User: I want to learn what makes a binder better against one target, a D-2-hydroxyacid dehydrogenase from Myxococcota, possibly just one domain of it. Here are the sequences.
Target: MRILVIARSRDPHRQAEALRAGLGLTLRGATVEVVVDEPLLTPLAVRSAETLRAFGHIVGAAELAAALERADVVEVWT
Starting design, a minibinder of 82 residues: GIYAIFIIQPDPPYGPIIHVIKTDLDAEELIEKYGAETLEEALALAAEERGIGDGYEAFLVEFEDAEELAEYIEELAEELRQ

Predicted complex (target, then binder):
């Protein structure tokens, strides 16, 4: 199952929670892609995004349509 | 493609979440899949299967391609942020 997490909230807690959710899904063995909006607003968001990037999970906003096509499930964090 | 859209608006300080499930099934097909009597019941069973809790709005939409879906999702997310 491929899951796309769209983590483009402007609220600092929401952004961090969304990024942590993507990481948690990855640790549970899901195939995950994450779209995030800059800037990263908290140290927690920065650390979570660094980990997701290390797994190659961060996808650029210009590739959103392609990521949507790959996904079975999408979670959008507003 | 045909998609089930679930919009969850929890109490503050939490913000809305949109779940999208690609069904590629219209309303009658989705009803049959879940053994439901109505589309509303079928969508509720789909939500349960995905671990989506109570307090959502749900509906089906159809798009020609993923670009249309992307535009729809971004517009909906912006509306929910207001």
């Amino acid at each position: 199952m491929r899951i796309l997490v769209i983590a483009r909230s402007r609220d600092p807690h929401r952004q961090a929670e969304a990024l942590r959710a993507g990481l948690g899904l990855t640790l549970r063995g899901a195939t995950v892609e994450v779209v995030v909006d800059e800037p990263l607003l908290t140290p927690l968001a920065v650390r979570s995004a660094e980990t997701l990037r290390a797994f190659g999970h961060i996808v650029g906003a210009a590739e959103l349509a392609a990521a949507l096509e790959r996904a079975d499930v999408v979670e959008v964090w507003t | 493609g045909i998609y089930a859209i679930f919009i969850i608006q929890p109490d503050p300080p939490y913000g809305p979440i949109i779940h999208v499930i690609k069904t590629d099934l219209d309303a009658e097909e989705l009803i049959e899949k879940y053994g439901a009597e109505t589309l509303e019941e079928a969508l509720a069973l789909a939500a349960e299967e995905r671990g989506i809790g109570d307090g959502y709005e749900a509906f089906l939409v159809e798009f020609e391609d993923a670009e249309e879906l992307a535009e729809y999702i971004e517009e909906l997310a912006e509306e929910l942020r207001q």
How does the starting design sit?

Model: First, a caution: the structures and the effects on binding discussed here are a structure model's plausible guesses, and nothing has been measured.

In the model, the binder uses two surfaces. Its second strand runs along the target's strand V73 to T78: binder I18 pairs backbone to backbone with target V76, V20 with V74, and K22 with D72 just before that strand. Between them, I17 packs against target W77 and H19 against E75, while G15 and P16 make backbone hydrogen bonds to target R14, P16 also reaching T78. The second surface is the binder's third helix, where A66, L69, A70, I73 and E74 cover the target helix around L64, A65, L68 and E69. E74 also forms a salt bridge with target R8. R50, on the binder's second helix, touches V73.

User: Start near the C-terminus. What does R81->K do?

Model: Predicted binding is essentially unchanged, so the starting design remains the best design so far. R81 sits in the closing loop, with only loose contact to target R8, S9 and T78. K81 packs on T78 and its side chain hydrogen-bonds to the backbone of R8. Both side chains are long and positively charged, which probably explains why the swap matters so little.

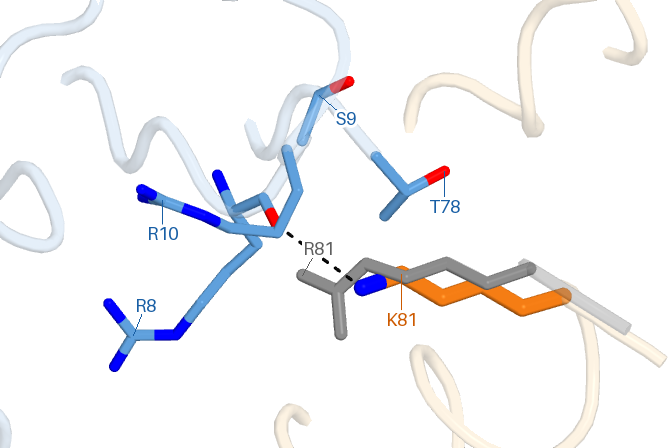
R81->K, with the old side chain in gray, the new one in orange and target residues R8, S9, R10 and T78 in blue. Each close-up shows one of several predicted models, with close polar atoms joined by dashes; only those that persist from model to model count as bonds in the text.

User: Next, I17->H, on the strand facing W77.

Model: This substitution is predicted to be harmless, with no real gain, and it is not carried forward. I17 packs on target W77, and so does H17; a histidine ring can plausibly still pack against an aromatic neighbor. Elsewhere the changes go both ways: binder G15 loses its backbone hydrogen bond to target R14, while binder E78 gains a salt bridge with target R10.

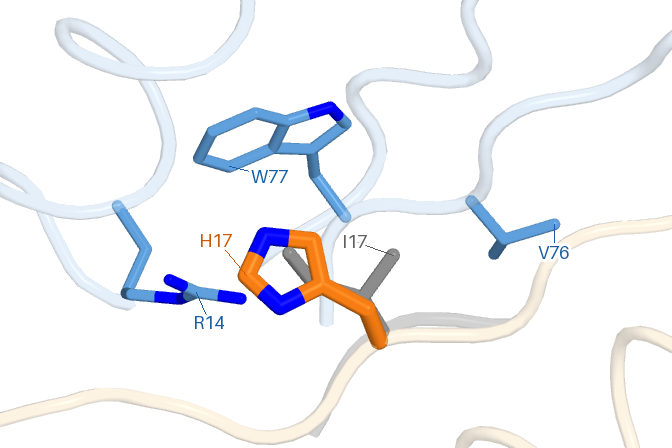
I17->H beside target residues R14, V76 and W77.

User: What about a pair on the third helix, L69->M with Y72->F?

Model: About the same predicted binding, so the starting design stays in place. L69 packs on target L68, and M69 does too. Position 72 has no steady contact with the target as either tyrosine or phenylalanine. Leucine and methionine are both flexible and nonpolar, so the contact with L68 likely survives for that reason.

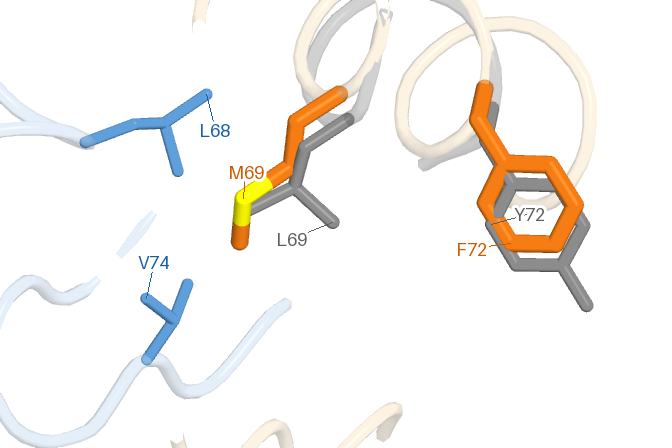
L69->M and Y72->F, with target residues L68 and V74.

User: Try K22->R, at the end of the pairing strand.

Model: Harmless, by prediction, but no better than the best design so far. The link here is between backbones, K22 to target D72, and R22 keeps it. Binder R81 also picks up packing on target T78. Since the positive charge is retained and the backbone pairing is intact, a neutral result is reasonable.

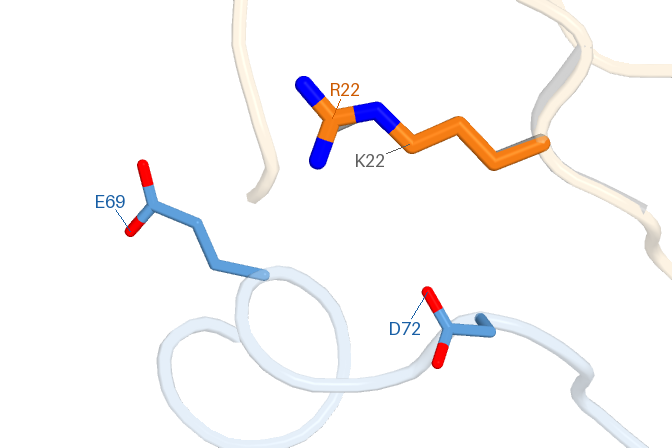
K22->R near target residues E69 and D72.

User: Now R50->Y together with R81->L.

Model: Predicted binding does not move appreciably, and neither substitution is kept. R50 packs on target V73; Y50 holds that contact and adds M1. L81 packs on T78, where R81 had only loose contacts. Around them, binder Y14 now packs on target D11 and R14, and G15 pairs with T78, but P16 loses its bond to R14 and E74 its packing on L64. Gains and losses may simply offset each other.

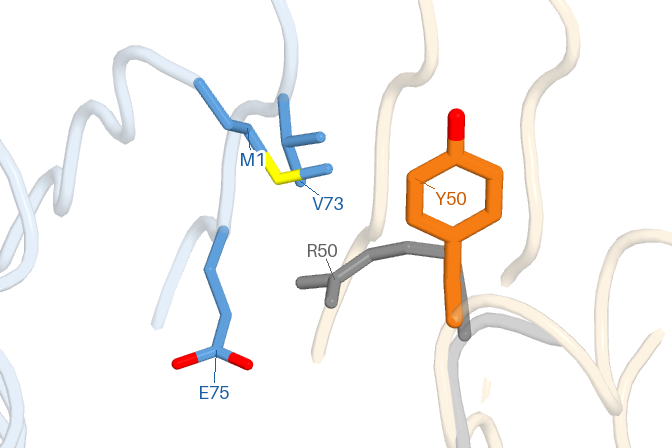
R50->Y, with target residues M1, V73 and E75.

User: Back to the third helix: L69->V and A77->I.

Model: Again the prediction is a tie, so the starting design is still the reference. V69 remains packed on target L68 despite being smaller than leucine. I77 fills more space than alanine and packs on R8, V76 and T78, which A77 only grazed. However, binder I73 gives up its packing on V76, so the added bulk may be replacing one nonpolar contact with another.

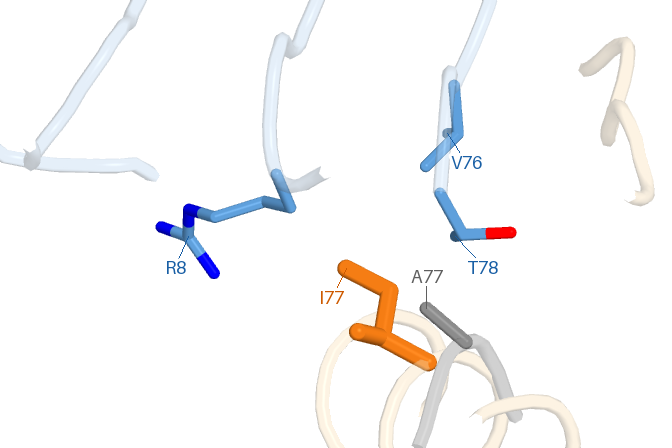
A77->I, with target residues R8, V76 and T78.

User: E74 holds a salt bridge. What happens with E74->R?

Model: Surprisingly little: predicted binding is roughly unchanged, and glutamate stays. E74 pairs with target R8 and packs on L64. R74 places a positive charge near the positive R8, so the salt bridge goes, leaving light contact with R8, A61 and L64. Meanwhile Y14 packs on target D11 and R14 and G15 pairs with T78, though P16 loses its bond to R14. Those new contacts could be compensating.

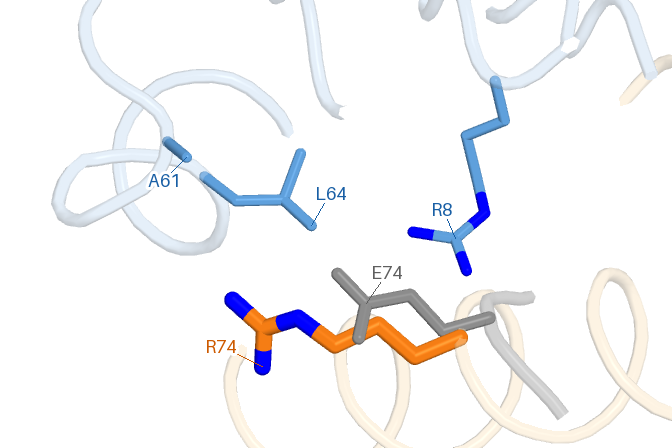
E74->R near target residues R8, A61 and L64.

User: Position 69 once more, this time L69->F alone.

Model: Predicted binding is improved, and L69->F is carried forward into a new best design so far. F69 packs on target L68, as leucine did. Its larger, aromatic side chain may fill that spot better, but the contact list alone cannot show it. The rest of the interface shifts too: the K22 side chain now hydrogen-bonds to the backbone of target L68, E69 and A71, while A66, A70 and I73 lose some packing on the target helix and strand.

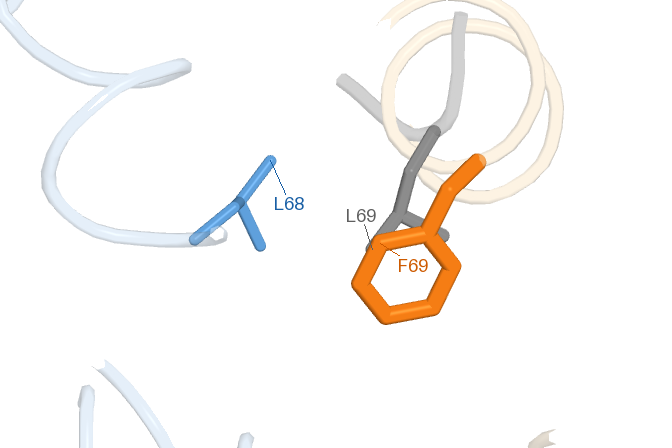
L69->F beside target residue L68.

User: With F69 in place, try H19->F.

Model: This one is predicted to be harmful, so H19 stays. H19 packs on target E75, and F19 still does. A66 and A70 even regain packing on the target helix, and E74 regains its salt bridge with R8, so the contacts do not account for the drop. One possible reason is that phenylalanine puts a purely nonpolar ring beside a charged glutamate, where histidine is more polar.

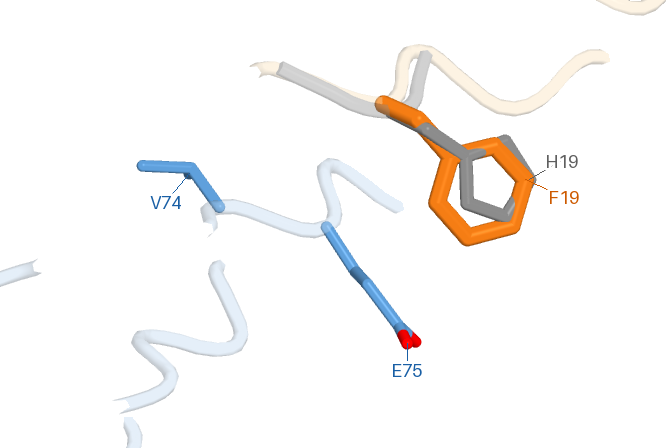
H19->F, with target residues V74 and E75.

User: Next pair: Y3->R on the first strand and A66->G on the third helix.

Model: Predicted binding is much improved, the two substitutions are carried forward together, and the best design so far now has R3, G66 and F69. Neither Y3 nor R3 has a steady contact with the target. A66 packs on target E69, and G66, lacking a side chain, makes only slight contact there. The notable gain lies elsewhere: binder D11 forms a salt bridge with target R14, although it also sits near the like-charged E17. P16 loses its bond to R14 and H19 its packing on E75. The contacts don't reveal how these edits produce the gain, nor which of the two matters.

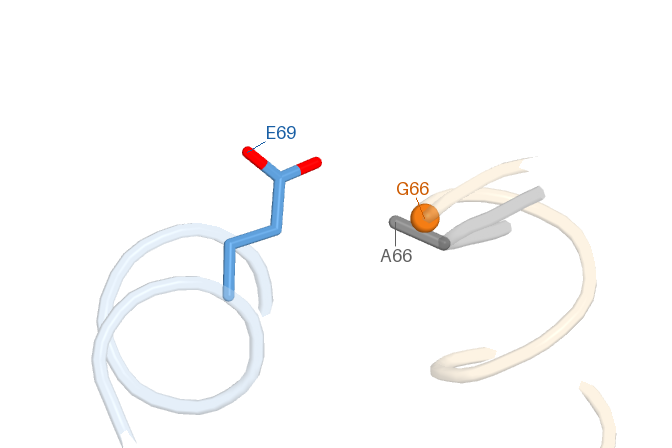
A66->G near target residue E69.

User: On this new background, how does I18->V do?

Model: Predicted binding is unchanged to any useful degree, and I18 stays. V18 keeps both the backbone pairing with target V76 and the packing on it, and a few extra contacts appear at I73, L80 and Q82. Isoleucine and valine are both branched and nonpolar, which probably makes them interchangeable here.

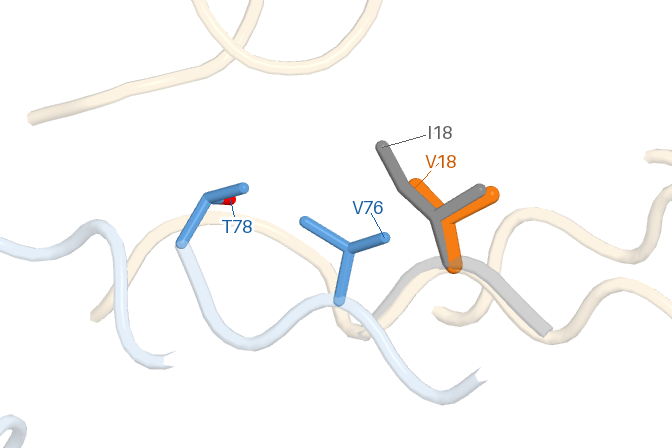
I18->V, with target residues V76 and T78.

User: And I18->L with K22->E?

Model: Predicted binding is reduced, so both are dropped. L18 pairs with and packs on target V76 just as I18 does. At position 22 the backbone pairing with D72 survives, but the lysine side chain's hydrogen bonds to the backbone of L68, E69 and A71 disappear. E22 also brings negative charge close to the negative D72, a likely problem, though the two substitutions were not separated.

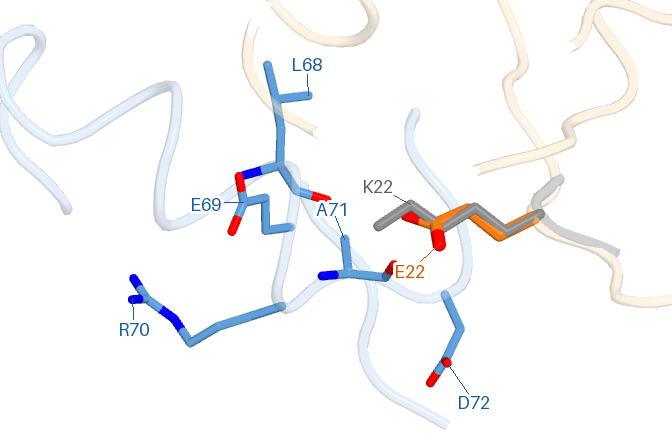
K22->E near target residues L68, E69, R70, A71 and D72.

User: Then P16->M with A70->D.

Model: The pair is predicted to be harmful and is not kept. P16 bonds through its backbone to target T78; M16 does the same and adds R14. But G15 loses its own backbone bonds to R14 and T78. A70, which packs on target A65, becomes D70, packing on L68. A charged side chain against a nonpolar leucine is a plausible cost, but either substitution could be responsible.

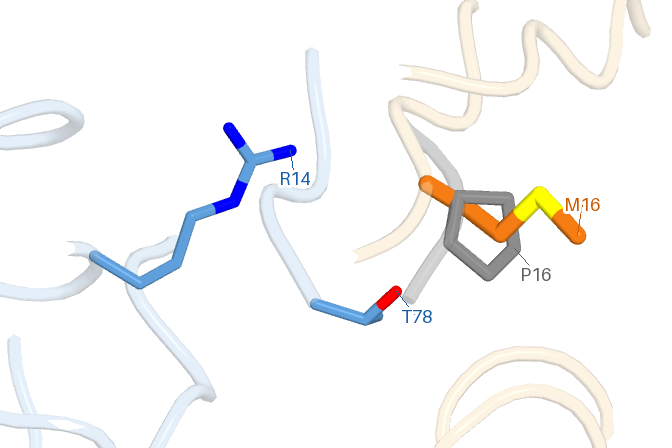
P16->M, with target residues R14 and T78.

User: What if D11->E is combined with K22->M?

Model: A large predicted loss, so the best design so far stands. E11 keeps the salt bridge with target R14, as expected from its matching charge. M22 has no steady target contact at all, whereas K22 bonds to the backbone of L68, E69 and A71 and pairs with D72. Methionine cannot replace lysine's charge or its hydrogen bonds. Still, the whole binder is placed differently in this variant, so the loss can't be pinned on one residue.

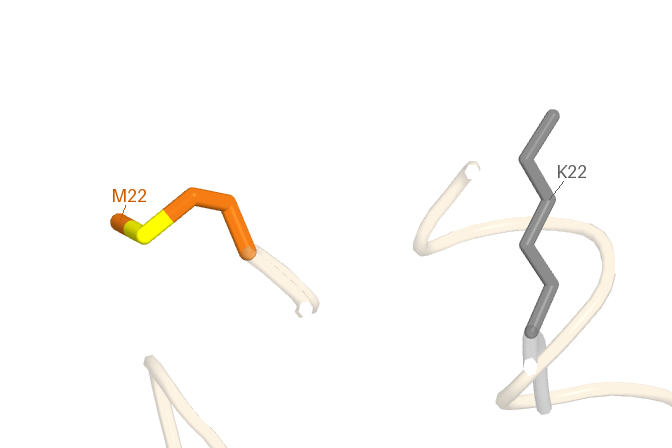
K22->M, with the old binder laid onto the new pose and no target residue close enough to be drawn.

User: Two at the C-terminal end: L80->E and R81->Q.

Model: No meaningful change in predicted binding, and neither is adopted. Position 80 has only weak contact with target T78 either way. R81 hydrogen-bonds to the backbone of R8 and packs on R10 despite their like charges. Q81 keeps the bond to R8 and packs on R8 and T78. Glutamine is polar, so it can plausibly do the same job without the charge.

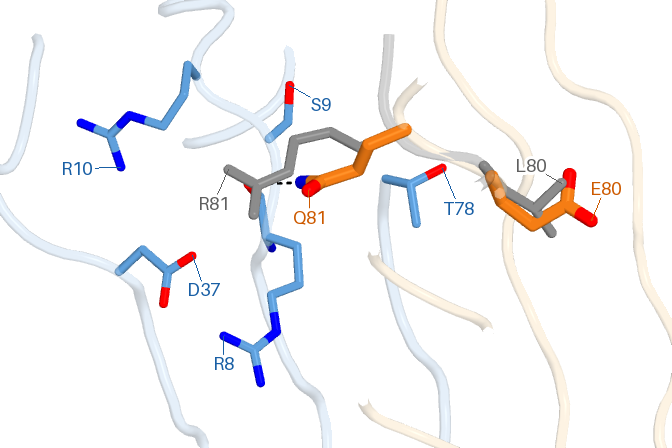
R81->Q and L80->E, with target residues R8, S9, R10, D37 and T78.

User: Y14 now touches the target. Consider Y14->F with E78->D.

Model: Predicted binding is reduced; Y14 and E78 remain. Y14 packs on target D11 and R14. F14 packs on H13, R14 and E17 and bonds through its backbone to R14, so local contact does not shrink. What goes is binder D11's salt bridge with R14. Losing that pairing of opposite charges may outweigh the gains. E78 had only slight contact with R10, and D78, one carbon shorter, has none.

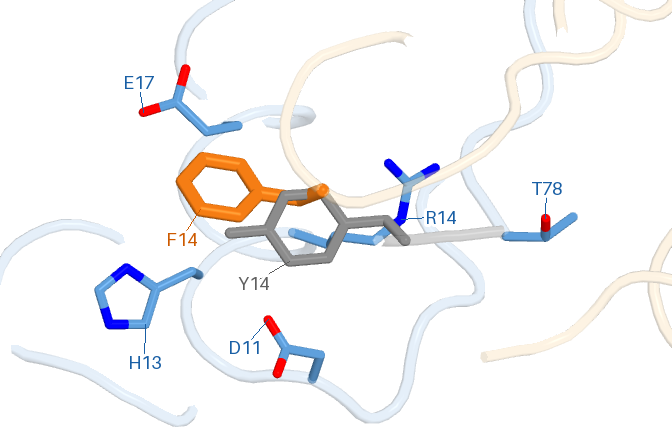
Y14->F near target residues D11, H13, R14, E17 and T78.

User: Now I17->V and I73->F.

Model: Predicted binding is greatly reduced, and the variant is rejected. V17 still packs on target W77. F73 packs on I6, L68, V74 and V76, where I73 made only light contact, and Y14 gains a hydrogen bond to H13. More contact, then, but a much worse prediction. Perhaps the bulky phenylalanine crowds the space between helix and strand; E74 does lose its packing on L64. The contacts don't settle it.

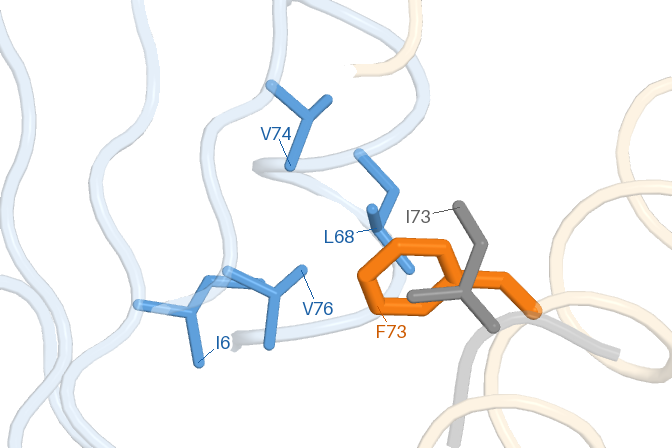
I73->F, with target residues I6, L68, V74 and V76.

User: Return to the loop with Y14->D and G15->N.

Model: The pair is predicted to be harmful, so Y14 and G15 are retained. D14 forms a salt bridge with target R14 but also sits close to target D11 and E17, both negative like itself, and that repulsion may cost more than the bridge earns. N15 keeps a backbone bond to R14 and reaches T78 through its side chain, but the strand-like backbone pairing of G15 with T78 is gone. The two effects are not separated.

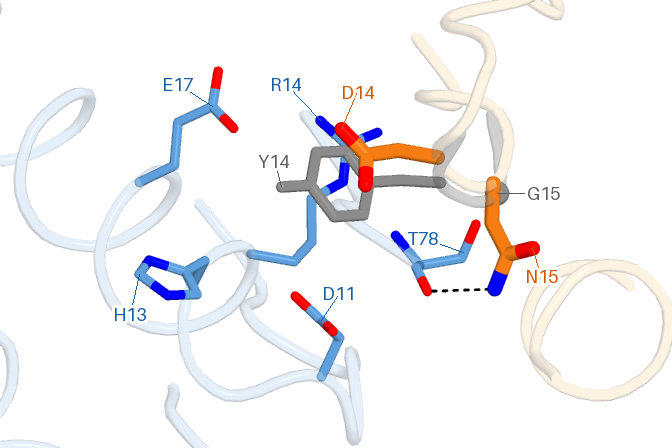
Y14->D and G15->N, with target residues D11, H13, R14, E17 and T78.

User: And K22->F with R50->Q?

Model: Predicted binding falls sharply, and the best design so far is kept. F22 packs on target A71, D72 and V74 but loses every hydrogen bond K22 makes there, since its side chain is nonpolar. Q50 loses R50's slight contact with V73. Binder D11 also loses its salt bridge with R14. The missing polar contacts at position 22 are a likely cause, with the second substitution as a caveat.

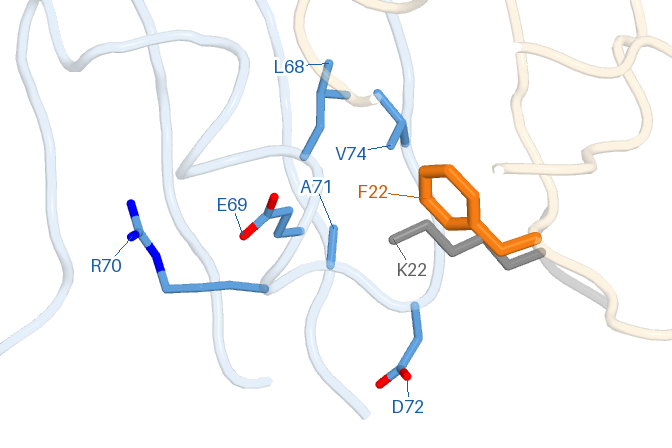
K22->F near target residues L68, E69, R70, A71, D72 and V74.

User: So which design ends up on top, and what does this target seem to want?

Model: The overall best is the variant carrying Y3->R, A66->G and L69->F, predicted to bind far better than the starting design.
Final design: GIRAIFIIQPDPPYGPIIHVIKTDLDAEELIEKYGAETLEEALALAAEERGIGDGYEAFLVEFEDGEEFAEYIEELAEELRQ

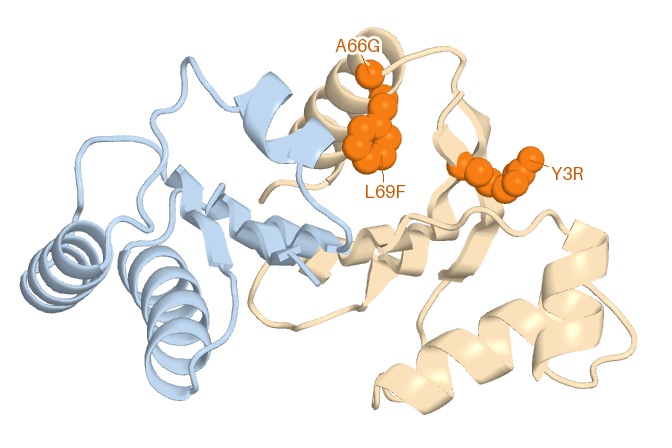
The whole final complex, with the target in pale blue, the binder in pale orange and the side chains that differ from the start as orange spheres.

The predictions favor a strand that pairs with the target's V74 to T78 edge. Position 18 wants a branched nonpolar side chain, with isoleucine and valine equivalent; V20 pairs with V74 but was never varied. Position 17 packs on W77 and accepts isoleucine or histidine, while valine was seen only alongside I73->F. At position 19, histidine is favored over phenylalanine.

Position 22 favors a long, positive side chain. Arginine matched lysine in the starting design, while glutamate, methionine and phenylalanine all came with losses, each beside a second substitution. On the helix, position 69 favors phenylalanine over leucine against L68; methionine and valine, each tested in a pair, brought no gain. Glycine at 66 belongs to the most helpful pair, but its share is unknown.

Around target R14, the predictions favor keeping an acidic residue at 11 and tyrosine at 14. Position 81 is forgiving, and even E74's salt bridge was dispensable in the starting design. What they advise against is acidic or nonpolar side chains at 22, extra negative charge near target D11 and E17, and judging a substitution by added contact alone: F73 touched more of the target, in a variant predicted to bind much worse.